# Swap by swap: an antibody Fv against a DNA methyltransferase

The starting design is an antibody Fv, a heavy and a light variable domain, with no reliably predicted way of sitting on its target. That target is an adenine-specific, site-specific DNA methyltransferase from Bacillota, possibly just one domain of it.

Starting design: VH: QVQLQQSGAELVKPGASVKLSCKASGYTREFGLMNWVRQRPEQGLEWIGWINPQTGVTQYNEKFKGKATLTTDTSSSTAYMQLSRLTSEDSAVYFCARFIISLQEMYWGQGTLVTVSA VL: DIVMTQSPATLSVTPGDRVSLSCRASQSIEDDVHWYQQKSHESPRLLIKYADVLLSGIPSRFSGSGSGSDFTLSINSVEPEDVGVYYCQNIFVMPLTFGAGTKLELK

Target: MENYTNEELTAALWEVASTISKCEKMQGKFAQGTSQCSLLRNRIKAMDISKLLIENKLAKKEQKIIEQYTKEELIKALKPVVSVISKCEKAQGKFEEGTTHHRRLENLIKAMNISKGLLEEQLTLME

This is the structural model for those sequences.
């Protein structure tokens, strides 16, 4: 069980909300039925699950996730989260430490790792 | 419907402190970030910082650390900003602005005029 | 800190004009720009999020474009009610700095 501070969870919520908006914006640029549109749909769903997990942690509630998402949906959310982490880590390697892009990617990677940790924690509790 | 009601205008002397309030109604159980923004006469907008009303977690623009202190009272859905050691440079309209994460929308209060005069 | 530079400082227009307002970030900030409108004696209003996503209830004559460090707010046919000051804001990293604003006024 990971013990995240309220500061870390609040920052993660900001980054997850930003990611949802950017994915929705990008999804509107692809035709329905394309692989890019499907990838973005899956990512948005994973981010919605992450948002709820972070909100529940901030509110110190554990019960709501079961009422809204199945275990199968939570398992399927892991891949999009890991994919975002990998893309951000690759992108971050292109920037020197101390630059604004490096800092932004660091914040996003931390948020996604929190999301992954909360997903994994929830899945353990369901088995 | 989201509404933000700010406290009334303040006339204060240099060196004093003032505590401004911003009361939210509508979507008050949704996670959001309450921003505070300064607008000095005939000037643009300056971001002061934000507070998460549910947790009290804050982030400040370094420029305003030591000048502004953000707090919240979750039971009344009210955010506060205390401005310390006021000078004439602090005379401005101060806005609260709530970004509601689930709606991805920003709602602004009407502003509070603070006048610092000897 | 990210400096947001807006130009022109003032733009005088005739109703029906197509106008563009410029905002340049001191470093690349991707599409992490919000645009606000502030009419005289009013609070600001969020018009556009993430450079080009128009908020619900905002007239379709408004649009945003750009990525990286150069951003544009466009009004394809200015109406008298559009008079006011327009601000861009960095939302990429803290502090979430604003530009100095572009005042839109009628000739």
């Amino acid at each position: 069980m990971e013990n995240y501070t309220n500061e870390e969870l609040t920052a993660a919520l900001w980054e997850v909300a930003s990611t949802i908006s950017k994915c929705e914006k990008m999804q509107g640029k692809f035709a329905q039925g394309t692989s890019q549109c499907s990838l973005l749909r899956n990512r948005i769903k994973a981010m919605d699950i992450s948002k709820l997990l972070i909100e529940n942690k901030l509110a110190k509630k554990e019960q709501k996730i079961i009422e809204q998402y199945t275990k199968e949906e939570l398992i399927k959310a892991l891949k999009p989260v890991v994919s975002v982490i990998s893309k951000c880590e690759k992108a971050q390697g292109k920037f020197e430490e101390g630059t604004t892009h490096h800092r932004r990617l660091e914040n996003l990677i931390k948020a996604m790792n929190i999301s992954k940790g909360l997903l994994e924690e929830q899945l353990t509790l369901m088995e | 419907q989201v509404q933000l009601q700010q406290s009334g205008a303040e006339l204060v002397k240099p060196g004093a402190s003032v505590k401004l309030s911003c009361k939210a109604s509508g979507y008050t159980r949704e996670f959001g970030l309450m921003n505070w923004v300064r607008q000095r006469p005939e000037q643009g907008l300056e971001w002061i910082g934000w507070i998460n009303p549910q947790t009290g977690v804050t982030q400040y623009n370094e420029k305003f650390k030591g000048k502004a202190t953000l707090t919240t009272d979750t039971s009344s859905s009210t955010a506060y900003m205390q401005l310390s050691r006021l000078t004439s440079e602090d005379s401005a309209v101060y806005f609260c602005a709530r970004f509601i994460i689930s709606l991805q929308e920003m709602y602004w209060g009407q502003g509070t005029l603070v006048t610092v005069s000897a | 800190d990210i400096v947001m530079t807006q130009s022109p400082a003032t733009l005088s227009v005739t109703p029906g004009d197509r106008v563009s307002l410029s905002c340049r970030a001191s470093q690349s900030i991707e599409d992490d720009v919000h645009w606000y409108q502030q009419k005289s004696h009013e609070s600001p209003r969020l018009l556009i999020k993430y450079a080009d996503v128009l908020l619900s209830g905002i007239p379709s004559r408004f649009s945003g474009s750009g990525s990286g460090s150069d951003f544009t707010l466009s009004i394809n046919s200015v109406e008298p009610e559009d008079v006011g000051v327009y601000y861009c804001q960095n939302i990429f990293v803290m502090p979430l700095t604003f530009g100095a604003g572009t005042k839109l006024e009628l000739k």

Every structure and outcome here is a computed prediction, untested by experiment.

Binder residues carry H: or L: for the heavy or light chain, and target residues have no prefix. Numbering runs sequentially along each chain, following no antibody scheme. Each mutant is built from and compared with the reference, the best design so far.

## L:D31W

Is L:D31W an upgrade or a downgrade for predicted binding?

A downgrade, so the starting design remains the reference. The swap replaces a small acid in CDR-L1 with a bulky aromatic. Neither version docks convincingly, so contacts cannot explain the drop.

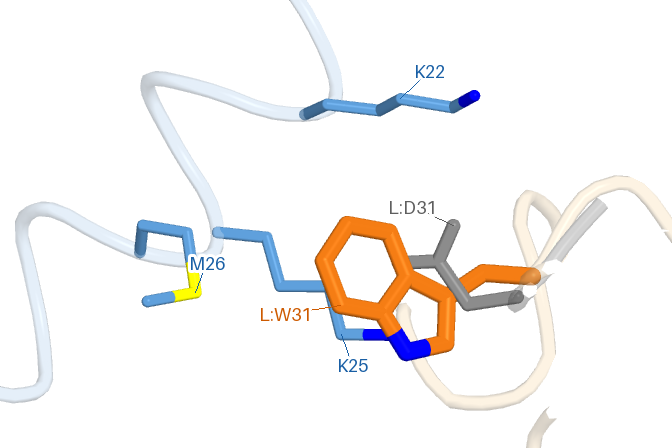
L:D31W is shown with K22, K25 and M26, the old side chain in gray, the new one in orange and target residues in blue. These views use one predicted model apiece and draw its polar contacts as dashes; the description keeps to bonds found in a majority of the models.

## H:L103E

After H:L103E, does predicted binding go down?

No, it goes up, and this mutant becomes the reference. The Fv now settles into a defined position, yet the new CDR-H3 glutamate makes no lasting contact with the target. Any benefit of trading a greasy side chain for a charged one is presumably indirect.

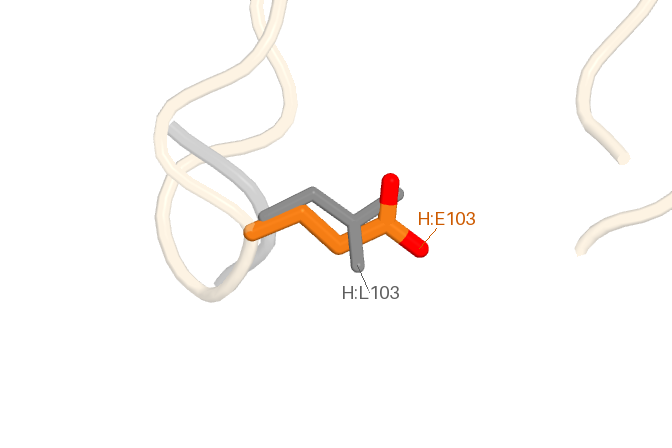
H:L103E is shown with no target residue near enough to draw.

## L:D32E and L:V93L

If built, would the mutant with L:D32E and L:V93L be expected to beat the reference?

Probably not; it is predicted to fall short. In the reference, L:D32 in CDR-L1 forms salt bridges with K22 and R104, while L:V93 in CDR-L3 rests against T100. Both swaps preserve the chemistry but lengthen the side chain, and the Fv loses its defined placement. The fit may be sensitive to length, though neither swap can be blamed alone.

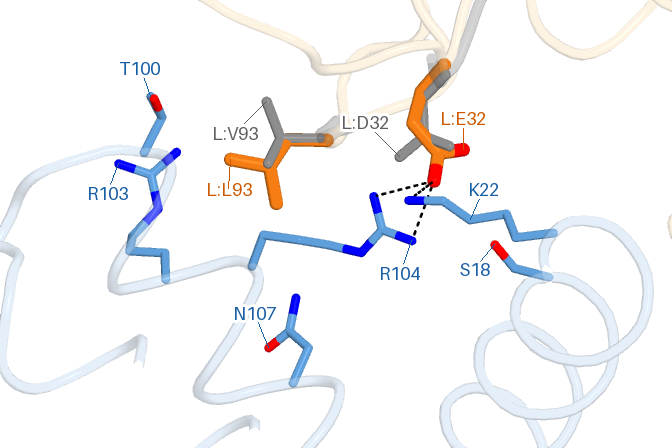
L:D32E and L:V93L appear with target residues including K22, T100 and R104.

## L:Y50D

True or false: L:Y50D is predicted to outperform the reference at binding.

False, it underperforms. L:Y50 in CDR-L2 lies against S21 and K22 and has a backbone hydrogen bond with K25. With aspartate, the docking becomes uncertain. An acid might seem suited to these lysines, but it apparently cannot replace the ring's broad packing surface.

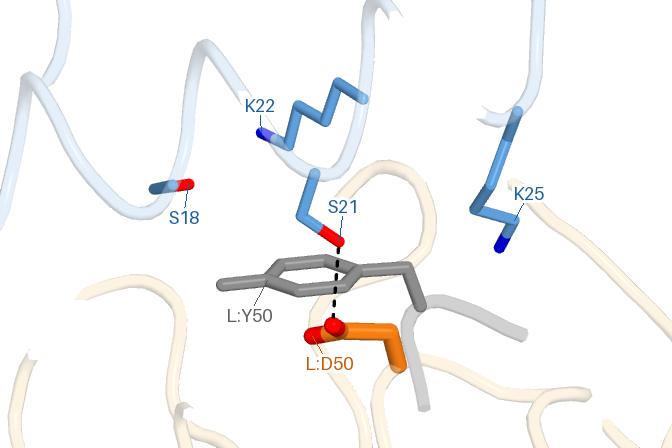
L:Y50D appears with S18, S21, K22 and K25.

## H:F31S

H:F31S: keep or toss, going by modelled binding?

Either, since it is about the same, and the reference stands. H:F31 in CDR-H1 nestles against L13, E55 and L58, whereas serine holds no consistent contact. The contacts do not explain why losing this packing costs so little.

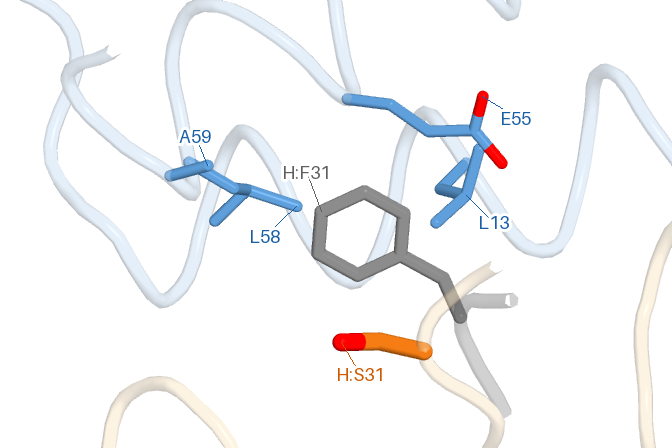
H:F31S is shown with L13, E55, L58 and A59.

## H:R29S

For predicted binding, is H:R29S an upgrade or a downgrade?

Neither; it is a sideways move and is not carried forward. Neither arginine nor serine at this CDR-H1 position stays in touch with the target. Elsewhere, L:V93 picks up packing against R104, with no evident net benefit.

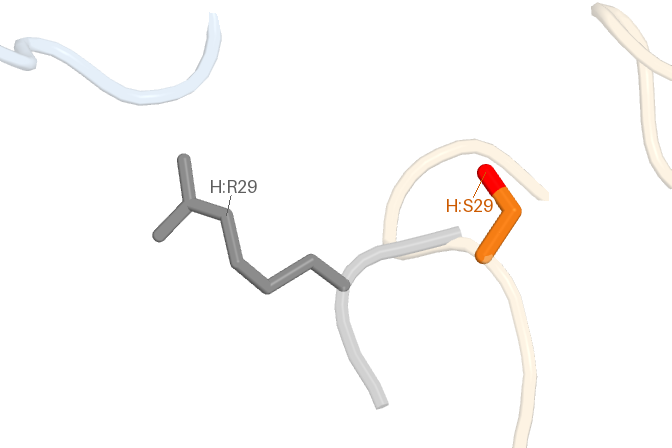
H:R29S is shown with the old binder laid onto the new pose and no target residue within drawing range.

## H:T55V

Does modelled binding fall after H:T55V?

No, it rises by a large margin, making this the new reference. Both threonine and valine at this CDR-H2 position sit against N6 and L58. They are similar in shape, but valine has a methyl where threonine has a hydroxyl. Since the partners are unchanged, the likely gain is a better match to nonpolar L58, with no hydroxyl to strip of water.

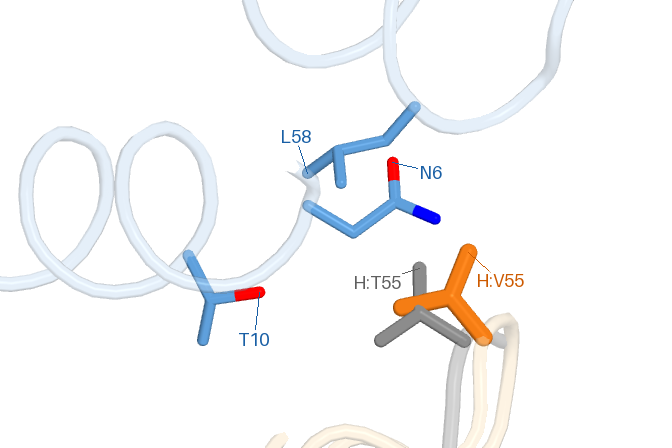
H:T55V appears with N6, T10 and L58.

## L:F92L

Assuming L:F92L were built, would it beat the reference?

Probably not; its predicted binding falls short. L:F92 in CDR-L3 spans T100, H101 and R104 and has a backbone hydrogen bond with R104. Leucine keeps only the packing on R104.

Elsewhere, L:E30 gains packing on H101 and a salt bridge with R104, while H:E30 comes close to the like-charged E55. Lost ring contact, perhaps along with that repulsion, seems to outweigh the gains.

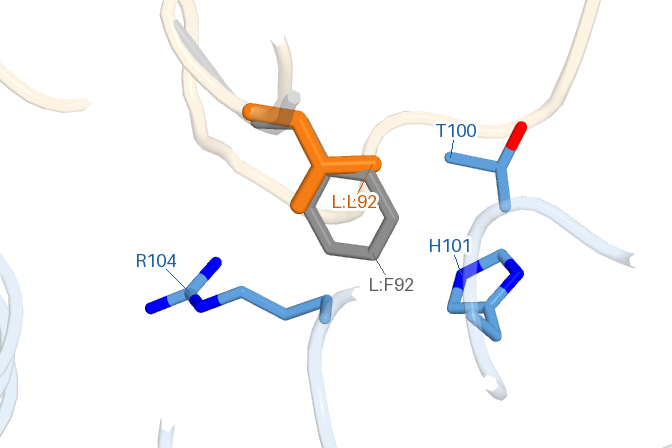
L:F92L is shown with T100, H101 and R104.

## L:F92Q and L:V93N

True or false: L:F92Q with L:V93N is expected to bind better than the reference.

False, the prediction is worse. Glutamine retains packing on R104 but gives up T100, H101 and the backbone hydrogen bond. L:V93 touches T100 and R104, whereas asparagine reaches only T100. The losses at L:92 echo the leucine mutant and suggest that the ring matters, although the blame here cannot be divided.

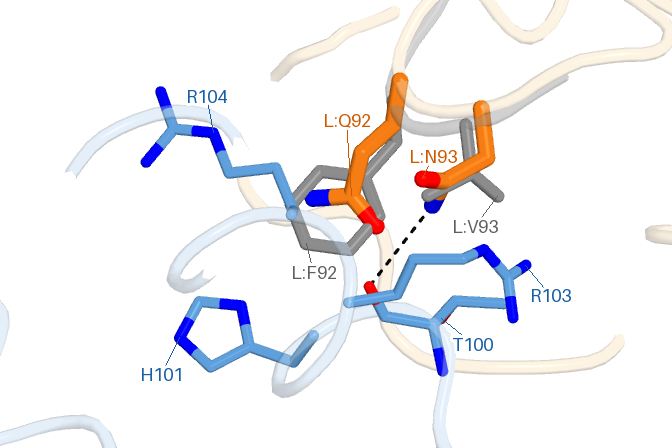
L:F92Q and L:V93N appear with T100, H101, R103 and R104.

## H:V55T and H:V57N

H:V55T with H:V57N: keep or toss?

Toss; predicted binding worsens sharply. In the reference, these CDR-H2 valines lie along the target, H:V55 on N6 and L58, and H:V57 on N6 and E7. With both made polar, the Fv has no dependable placement. H:V55T undoes an earlier large gain and probably accounts for much of the loss, while the share due to H:V57N is unknown.

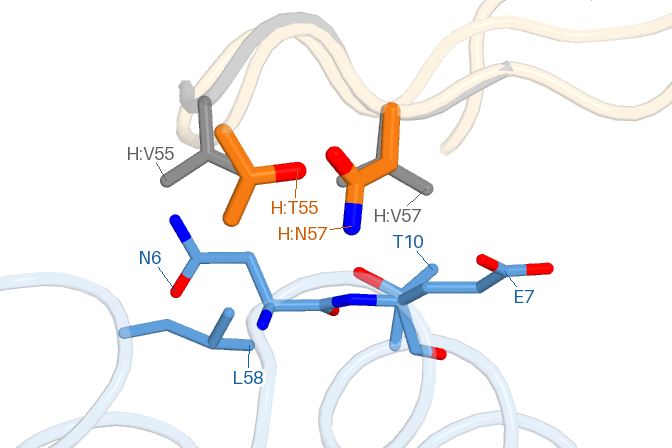
H:V55T and H:V57N are shown with N6, E7, T10 and L58, the mutant laid onto the earlier design's pose.

## H:S102A

Is H:S102A an upgrade or a downgrade in computed binding?

Neither, so the reference keeps its serine. H:S102 in CDR-H3 only grazes K51, and alanine has no persistent partner. The hydroxyl appears to contribute little.

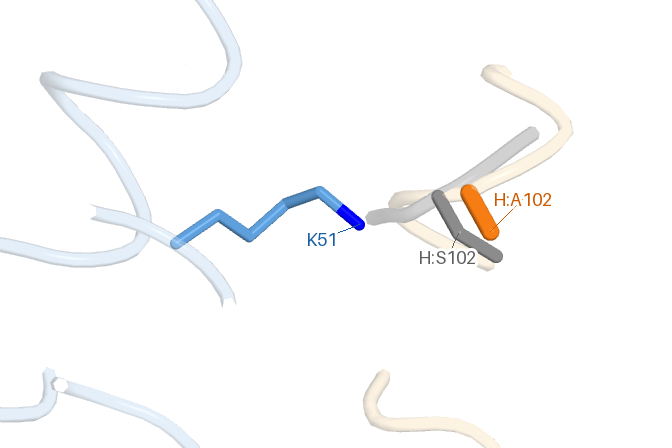
H:S102A is shown with K51.

## H:V55H and L:V93T

After H:V55H and L:V93T, does predicted binding go down?

Yes, steeply, and both swaps are dropped. The reference sets H:V55 against N6 and L58 and L:V93 against T100 and R104, but the mutant cannot be placed with any certainty. A larger, more polar histidine may fit poorly where valine already beats threonine. The new hydroxyl at L:93 could also contribute.

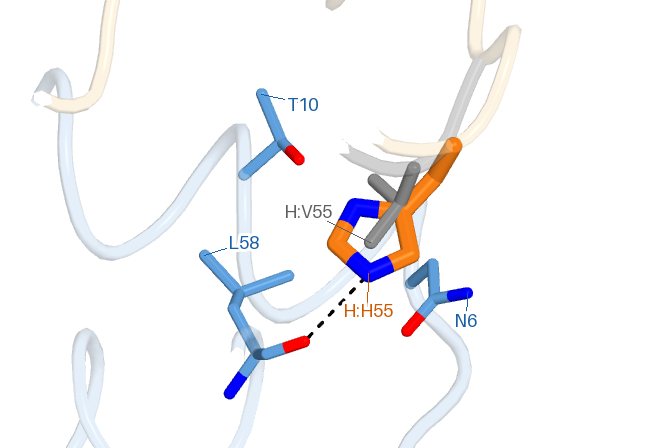
H:V55H appears with N6, T10 and L58.

## H:G32Y and L:L96F

Would a mutant built with H:G32Y and L:L96F beat the reference?

Most likely, yes; predicted binding improves and both swaps carry forward. L:L96 in CDR-L3 merely brushes W14, whereas phenylalanine packs against it. H:32 in CDR-H1 has no stable target contact as either glycine or tyrosine. Elsewhere, S18 gains packing from H:Q104 and a hydrogen bond from L:Y50. Aromatic packing on the tryptophan is a plausible cause, but an indirect effect of the new tyrosine cannot be excluded.

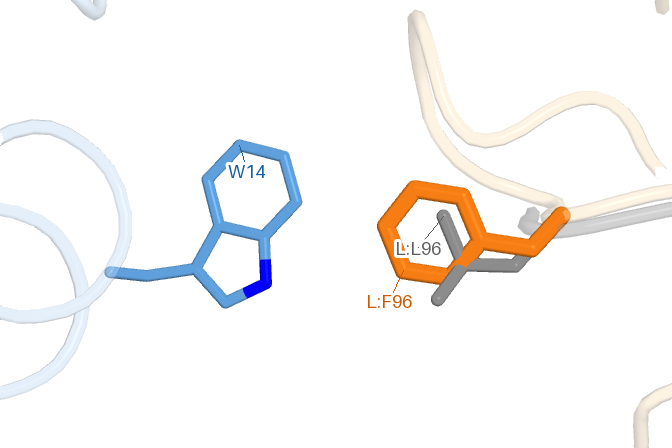
L:L96F is shown with W14.

## L:V93P and L:P95T

True or false: L:V93P with L:P95T outperforms the reference in modelled binding.

True, and it becomes the reference. L:V93 lies against T100 and R104, while proline only skims R103 and N107. L:95 has no regular target contact before or after.

In CDR-L1, L:I29 gains a backbone hydrogen bond with R104, and L:E30 gains packing and a salt bridge with the same arginine. The hydrogen bonds from H:Q59 to E7 and L:Y50 to S18 disappear, as does the packing of L:F92 on H101. Moving the proline may reshape CDR-L3 so that the light chain closes around R104, though neither swap is tested alone.

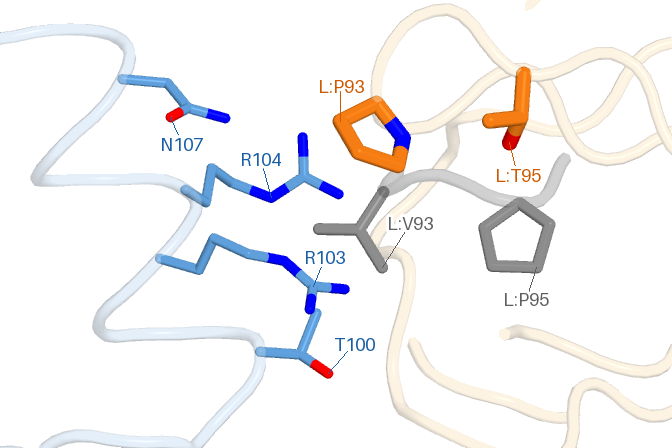
L:V93P and L:P95T appear with T100, R103, R104 and N107.

## The resulting design

The best design overall combines H:L103E, H:T55V, H:G32Y, L:L96F, L:V93P and L:P95T. It is predicted to bind far better than the start, with a well-defined interface on the target's helices.

Its sequence: VH: QVQLQQSGAELVKPGASVKLSCKASGYTREFYLMNWVRQRPEQGLEWIGWINPQVGVTQYNEKFKGKATLTTDTSSSTAYMQLSRLTSEDSAVYFCARFIISEQEMYWGQGTLVTVSA VL: DIVMTQSPATLSVTPGDRVSLSCRASQSIEDDVHWYQQKSHESPRLLIKYADVLLSGIPSRFSGSGSGSDFTLSINSVEPEDVGVYYCQNIFPMTFTFGAGTKLELK

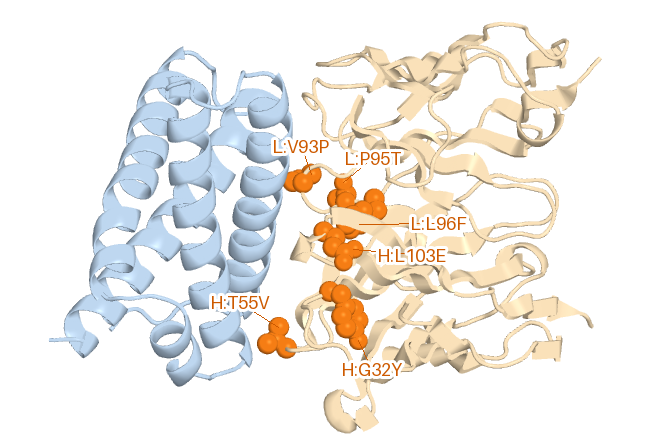
The whole complex shows the target in pale blue, the binder in pale orange and the side chains that differ from the start as orange spheres.

## What this target wants from a binder

The predictions favor nonpolar and aromatic side chains around W14, supplied by H:F99, L:I91, L:M94 and L:F96. They also favor a compact nonpolar residue against N6 and L58, where H:V55 gives the clearest single-swap gain. Nearby, H:V57 covers N6 and E7, while H:W50 packs on T10 and H:N52 hydrogen-bonds to it.

The basic patch of K22, K25 and R104 pairs with the acids L:E30, L:D31, L:D32 and L:D52. It also appears to need rings, with L:Y50 against S21 and K22 and L:F92 against T100, R103 and R104. Glutamate is preferred to leucine at H:103 despite lacking a steady partner, whereas H:29, H:31 and H:102 tolerate the smaller residues tried.

The predictions argue against polar residues at H:55, removing the ring at L:50 or L:92, and tryptophan at L:31. Lengthening L:D32 and making H:57 or L:93 polar are also suspect, though that evidence comes only from paired swaps.